The target was a thiol-disulfide isomerase-like thioredoxin from Burkholderiales, and the binder was a helical miniprotein of 68 residues.

Target sequence: MTPSPSRVDASRRRWLLGLAAAAWAGTAGAQSVKAWPAQRGLPDLNLPLLGGGQFALKSQRGVPLLLNFWASWCEPCRDEMPSLELLAQRHAADGLQVLAVNYQEAERTVRRFVGDTGLSLPVALDLDGAATKAWTSRVFPSTVLVGRDGRPRLLVMGEADWSGPAARQWMDDLLKQRT

Starting binder: SAEEERQRRAREYVRELAELASGLGNPSGDMRRYLEHMREDIDEAKADELAEITMVFVALLRKEIAKL

Predicted structure:
Amino acid sequence: MTPSPSRVDASRRRWLLGLAAAAWAGTAGAQSVKAWPAQRGLPDLNLPLLGGGQFALKSQRGVPLLLNFWASWCEPCRDEMPSLELLAQRHAADGLQVLAVNYQEAERTVRRFVGDTGLSLPVALDLDGAATKAWTSRVFPSTVLVGRDGRPRLLVMGEADWSGPAARQWMDDLLKQRT
Amino acid sequence: SAEEERQRRAREYVRELAELASGLGNPSGDMRRYLEHMREDIDEAKADELAEITMVFVALLRKEIAKL
């Protein structure tokens, strides 16, 4: 006993196809990029690091920073990680720090993932999810580019090619902001 | 309001797409968990976030459909 496929209103199908088409036309890659929204304010970040220690945003003054929010079950997060690692290597001489912030997974799960994949980025643990909620719309992956002054500048939502020309432009703009 | 109704309809259609995507194949445990997270995020989304969340969800669905 299956409902007829035509029970779905033709208007609703057109709306759905229209919404998908609009999203397709608006995201020429697989990401949405926007200036940091003023209504999010200037959140802080203070999280335990995988393997010990603490990451504190306030101690990173003078250092351009890229915060990548991910989870091990997020396939597009995993897919972008190699290009993100390449970006980190390319800009190491510029002082760029790239931090992978894990969403709500137990330390042992994250440690296993890092071991299995060989992820080379430092990892912070957002165990209660509060940092992810403050910094993102909980869209995975999400990446925030933070200037040397500790102010978030750009929010990138969805999978990106961090070795590609768009990312080069984003980094050029970020690194020009010396103060 | 008309804006609230448009958002409700958009959420309803995205949920229907997610259910179809979940039921068409045999998604891995990781992918099932991702789809569940996306449904929750859409339910909680504010008006100004919904388009961006939808674009990421559509990109995910395209990748899953390409595997079929």

The target's site included a loop carrying W73, an adjoining helix with the charged E75, R78 and D79, a loop from S137 to F140, and strand residues S32, K34 and M157. All structures and outcomes here were computed rather than measured, with each ranking resting on a predicted interface. Each variant made one substitution in the incumbent, the best design so far, and was compared with it.

## Variant 1: E52->R

The substitution E52->R, in the binder's third helix, ranked far worse. The glutamate had rested against target S32, K34 and M157, forming a salt bridge with K34. Arginine probably replaced that attraction with repulsion, although the variant could not be placed reliably on the target.

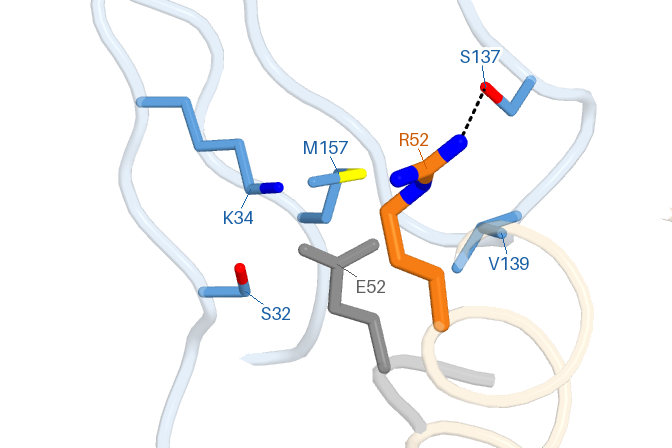
E52->R is shown with the old side chain in gray, the new one in orange, and target residues including S32, K34 and M157 in blue. The close-ups each come from a single predicted structure, whose polar contacts are dashed; a bond that most other predictions lack is treated as absent in the text.

## Variant 2: Y34->T

In the second helix, Y34->T ranked worse than the starting design. The tyrosine had covered target W73, C74 and P76 and hydrogen-bonded to the backbone of F140. The new pose was uncertain, but threonine was probably too short to span both loops.

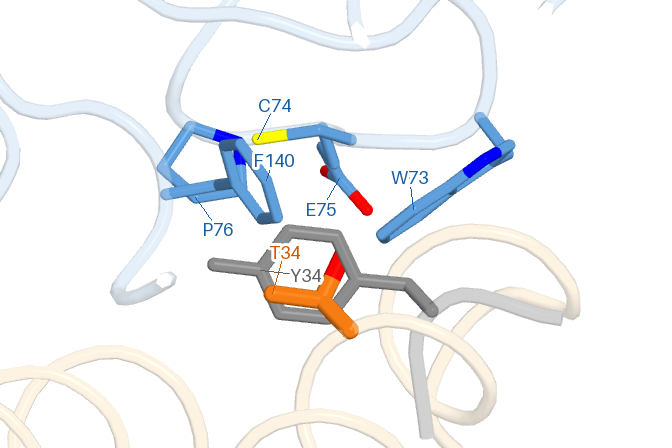
Y34->T appears beside target W73, C74, P76 and F140.

## Variant 3: E52->I

With E52->I, the design ranked worse and had no dependable pose. Isoleucine offered nonpolar surface but no charge to pair with target K34. Together with the arginine result, this suggested that the negative charge mattered, and that reversing it cost more than removing it.

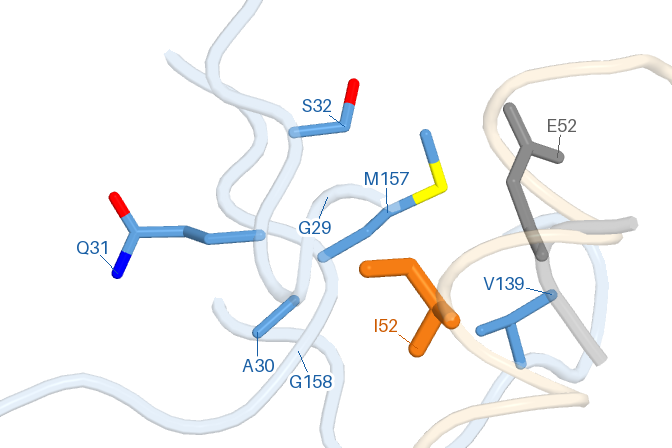
E52->I is drawn with target S32, V139 and M157.

## Variant 4: H37->Q

H37->Q, in the second helix, ranked far worse. The histidine had lain against target W73 and F140 while hydrogen-bonding to the backbone of R138. Glutamine can also form hydrogen bonds, so the missing ring may have been the problem, though the predicted complex was too uncertain to tell.

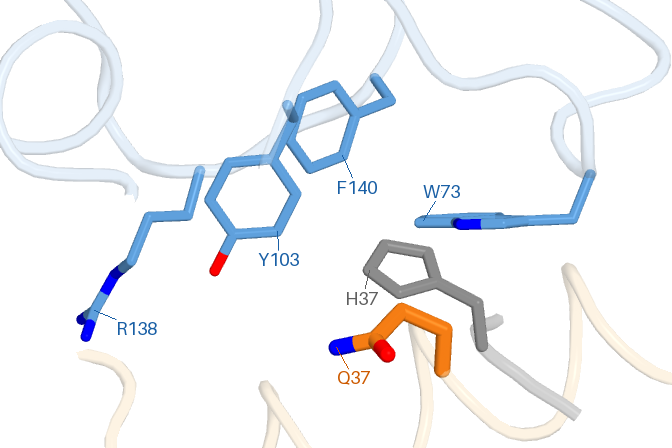
H37->Q is shown among target W73, Y103, R138 and F140.

## Variant 5: D30->I

Earlier in the same helix, D30->I also ranked far worse, leaving the starting design as the incumbent. Aspartate had touched target W73 and formed a salt bridge with R78. No trustworthy pose emerged for isoleucine, but its inability to pair with that arginine was a likely cause.

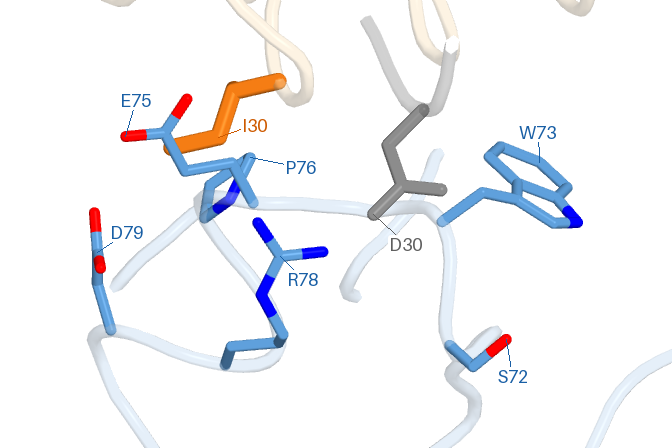
D30->I is laid onto the earlier design's pose, near target W73, E75 and R78.

## Variant 6: L60->A

The third-helix substitution L60->A ranked better and was carried forward. Leucine and alanine alike only grazed target P76. The binder shifted, however, bringing its A59 against target A30, while its E49 stopped packing against target S137. The smaller side chain may have helped indirectly, by letting the helix settle differently.

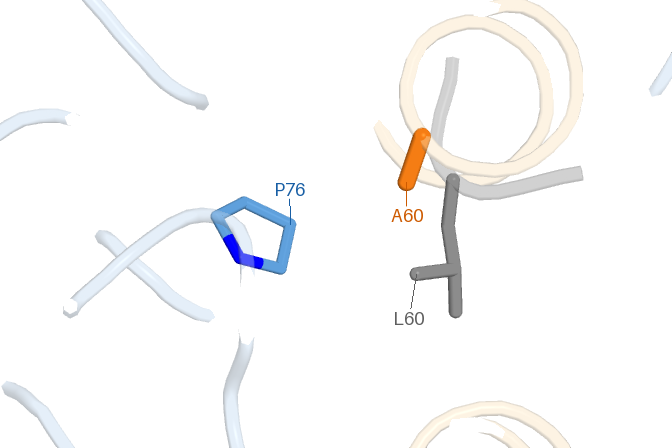
L60->A appears with target P76.

## Variant 7: D41->V

Adding D41->V in the second helix gave a design that ranked better still and became the incumbent. Valine lay against target R138, as aspartate had, and in the adjusted pose binder H37 gained packing against R138 and binder M38 against target V139. The aspartate had made no salt bridge, so a nonpolar group may have better suited the hydrocarbon portion of the arginine.

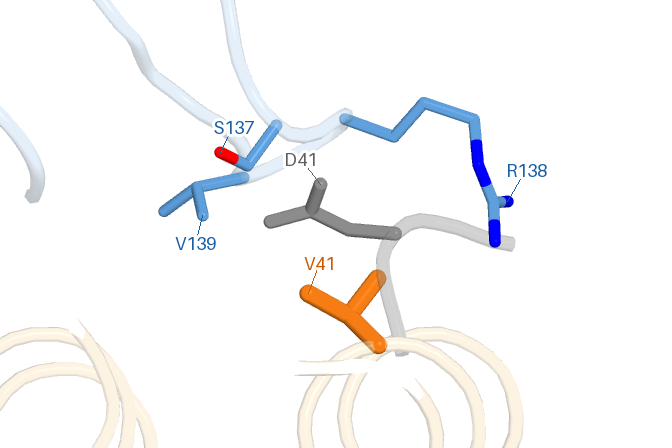
D41->V is shown by target S137, R138 and V139, with the old binder laid onto the new pose.

## Variant 8: R6->L

R6->L, in the first helix, left the ranking about the same and was not kept. Neither side chain made lasting contact with the target, which probably explained why losing a charge mattered so little.

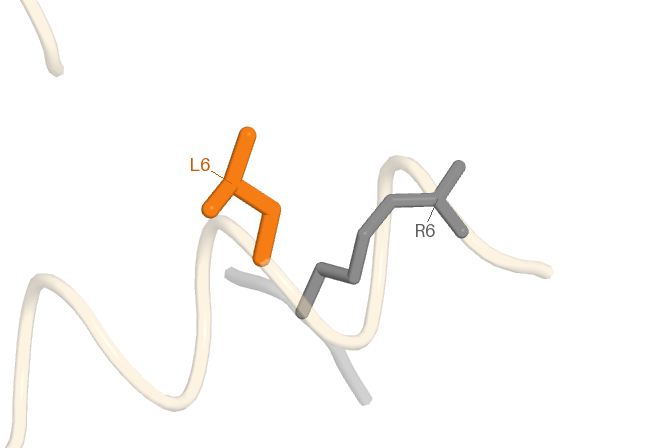
R6->L is shown with the old binder laid onto the new pose and no target residue close enough to draw.

## Variant 9: M55->E

M55->E ranked about level with the incumbent, so methionine stayed. This third-helix position exchanged a contact with target S32 for one with target T27. The glutamate found no salt bridge, and the two contacts may have been of similar worth.

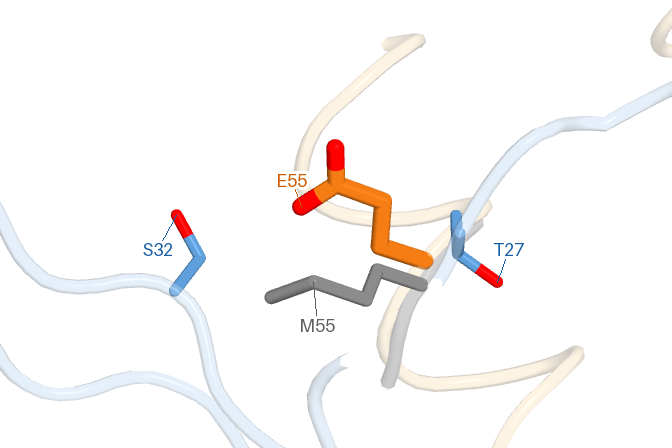
M55->E appears with target T27 and S32, the old binder overlaid on the new pose.

## Variant 10: K67->E

Near the end of the third helix, K67->E made no appreciable difference to the ranking and was set aside. Lysine had formed a salt bridge with target E75, whereas glutamate sat near the like charges of E75 and D79 in a shifted pose. Such an exchange would ordinarily be unfavorable, and the contacts did not explain why it was tolerated.

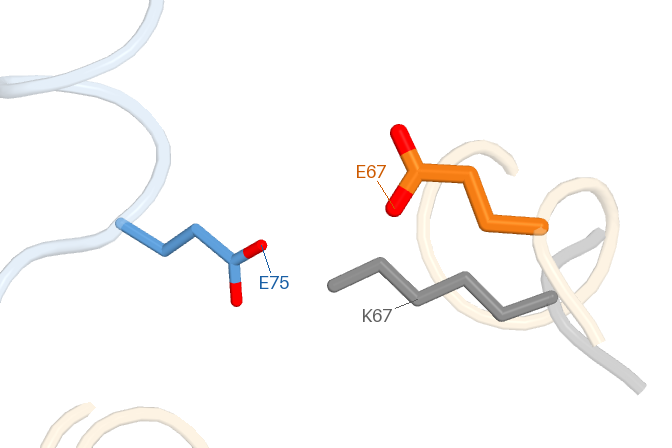
K67->E is drawn beside target E75, with the old binder placed on the new pose.

## Variant 11: E44->Y

The ranking was again essentially unchanged with E44->Y, and the incumbent stood. The second-helix glutamate had paired with target R138, while tyrosine made no steady contact once the binder moved. That salt bridge therefore seemed dispensable in this design.

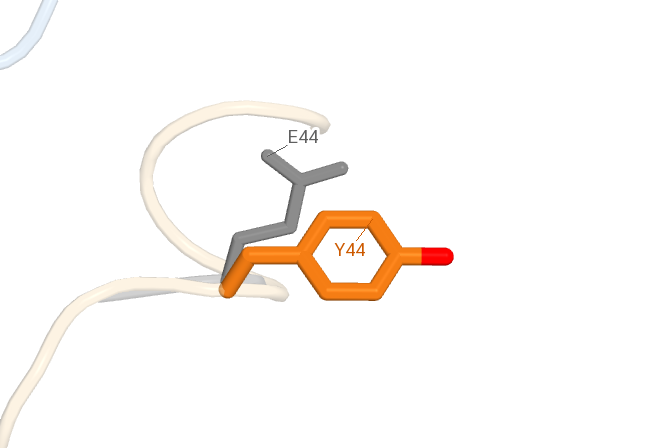
E44->Y is shown with the old binder overlaid on the new pose and no target residue near enough to include.

## Variant 12: T54->Y

T54->Y, in the third helix, ranked far better and joined A60 and V41 in the incumbent. Although T54 had touched target L19 in the starting design, it no longer held a steady contact, and neither did tyrosine.

The changes lay elsewhere in a shifted pose. Binder E52 gained a hydrogen bond to target S32, binder F57 met target V139, and binder K67 formed a salt bridge with target D79. Meanwhile, binder Y34 lost its packing against target F140, and binder M38 and V56 left V139. The benefit plausibly came from this reseating, though the contacts did not reveal how tyrosine caused it.

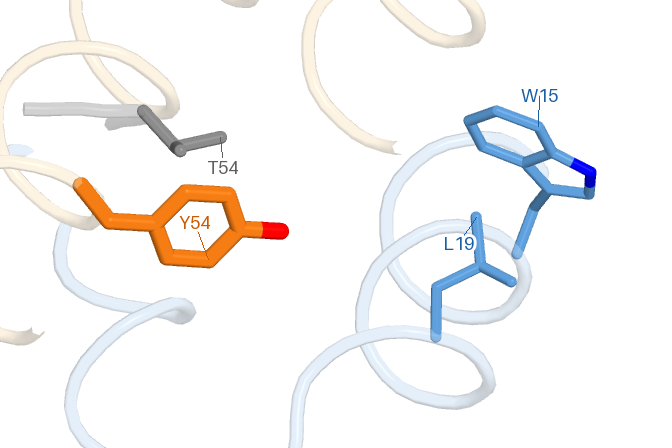
T54->Y appears with target W15 and L19.

## Variant 13: E64->Q

Against the new incumbent, E64->Q ranked worse. The third-helix glutamate had sat near the acidic target residues E75 and D79, and the neutral glutamine rested against E75. Relieving repulsion might have been expected to help, so local chemistry did not account for the result. Farther away, binder V56 regained target V139, but binder E52 lost target M157, which may have contributed.

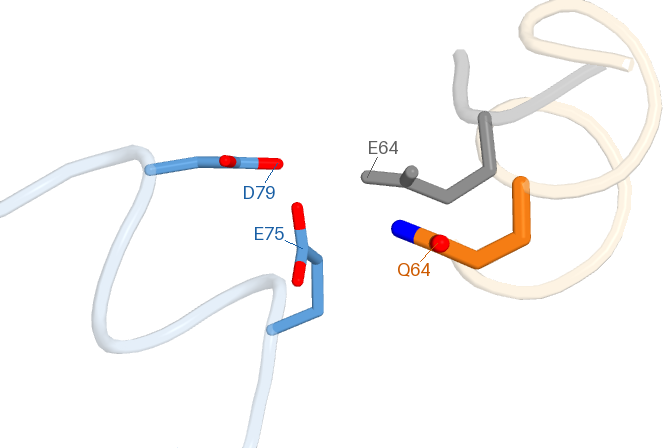
E64->Q is shown next to target E75 and D79.

## Variant 14: D30->T

The variant carrying D30->T ranked far worse. Threonine kept the contact with target W73 and hydrogen-bonded to E75, but the salt bridge to R78 was gone. As the pose moved, binder V56 reached target V139 and G158, and binder E52 lost its hydrogen bond to target S32. With both a polar and a nonpolar replacement faring badly, aspartate's charge seemed to be what counted.

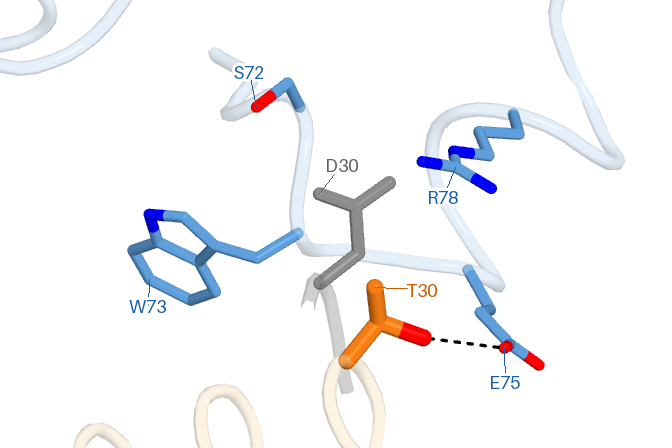
D30->T is drawn among target S72, W73, E75 and R78.

## Variant 15: R33->P

R33->P, within the second helix, ranked far worse too. Proline still touched target W73, as arginine had, but it lacks a backbone amide hydrogen and may have distorted the helix. In the altered pose, binder D30 lost W73 and binder F57 lost target V139. New contacts from binder Y13 to target L19, and from binder M38 and V56 to V139, apparently did not compensate.

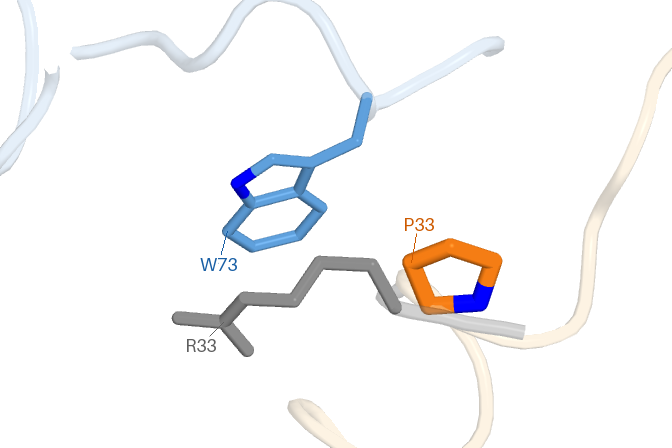
R33->P appears beside target W73.

## Variant 16: R33->M

At the same position, R33->M ranked worse. Methionine preserved the contact with target W73. Binder M55 and V56 picked up target S32 and V139, respectively, while binder E52 lost target M157. Because methionine suits helices, arginine probably offered something beyond an intact backbone, perhaps an attraction between its positive charge and the tryptophan ring.

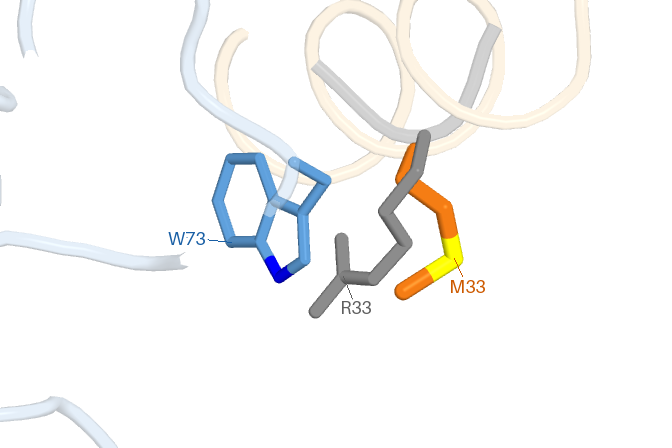
R33->M is shown with target W73.

## Variant 17: F57->V

Shrinking a third-helix side chain with F57->V produced a design that ranked worse. Phenylalanine had reached target V139, whereas valine held no regular contact. The binder's Y34, M38 and V56 recovered their earlier packing, but its E52 lost the hydrogen bond to target S32 and its K67 the salt bridge to target D79. This reversed the contact changes seen with T54->Y, suggesting that the phenyl ring supported that pose.

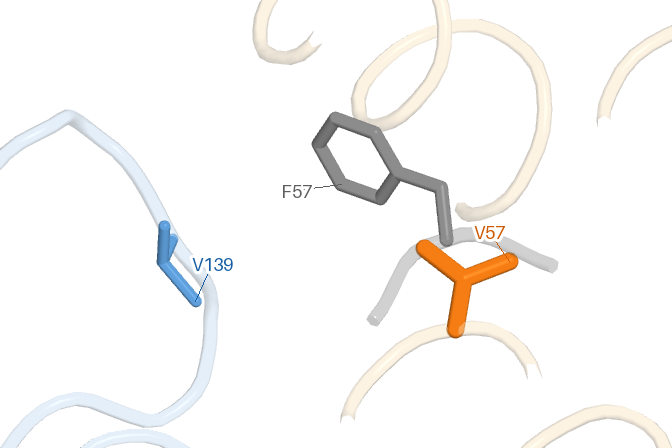
F57->V is drawn with target V139.

## Variant 18: V41->T

V41->T ranked worse, and valine was retained. Threonine, similar in shape but bearing a hydroxyl, traded packing against target R138 for a hydrogen bond to its backbone. Binder M55 also gained target S32, and binder V56 gained target V139 and G158. Since valine outranked both aspartate and threonine, the position appeared to prefer a nonpolar side chain.

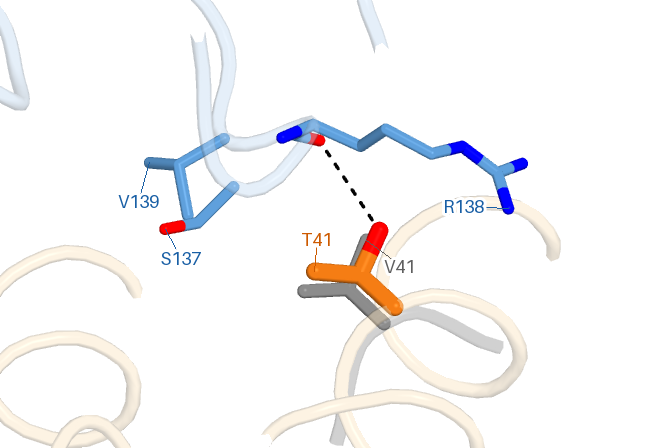
V41->T appears alongside target S137, R138 and V139.

## What the predictions favored

The best design overall combined L60->A, D41->V and T54->Y. It ranked far better than the start, and its interface was predicted with confidence.

Final binder: SAEEERQRRAREYVRELAELASGLGNPSGDMRRYLEHMREVIDEAKADELAEIYMVFVAALRKEIAKL

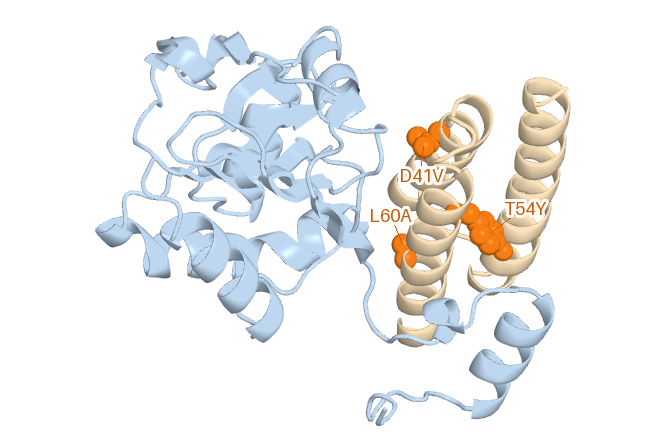
The whole final complex is shown with the target in pale blue, the binder in pale orange, and side chains that differ from the start as orange spheres.

The binder's second and third helices carried most of the modelled interface. Around target W73, the predictions favored an acidic binder D30 to pair with target R78, arginine at position 33, and the rings of binder Y34 and H37. At position 41, they preferred a small nonpolar side chain against target R138.

On the third helix, they favored an acidic E52 facing target K34 and a large hydrophobic F57 reaching target V139. Tyrosine at 54 and alanine at 60 seemed to help through the overall pose, and glutamate outranked glutamine at 64 despite its acidic neighbors. Binder positions 6, 44, 55 and 67 each tolerated the one substitution tried, before Y54 was present.

The changes the predictions argued against were removing the negative charge at binder positions 30 or 52, replacing the rings at 34, 37 or 57 with smaller or nonaromatic side chains, making position 41 polar, and giving up the arginine at 33, especially for proline.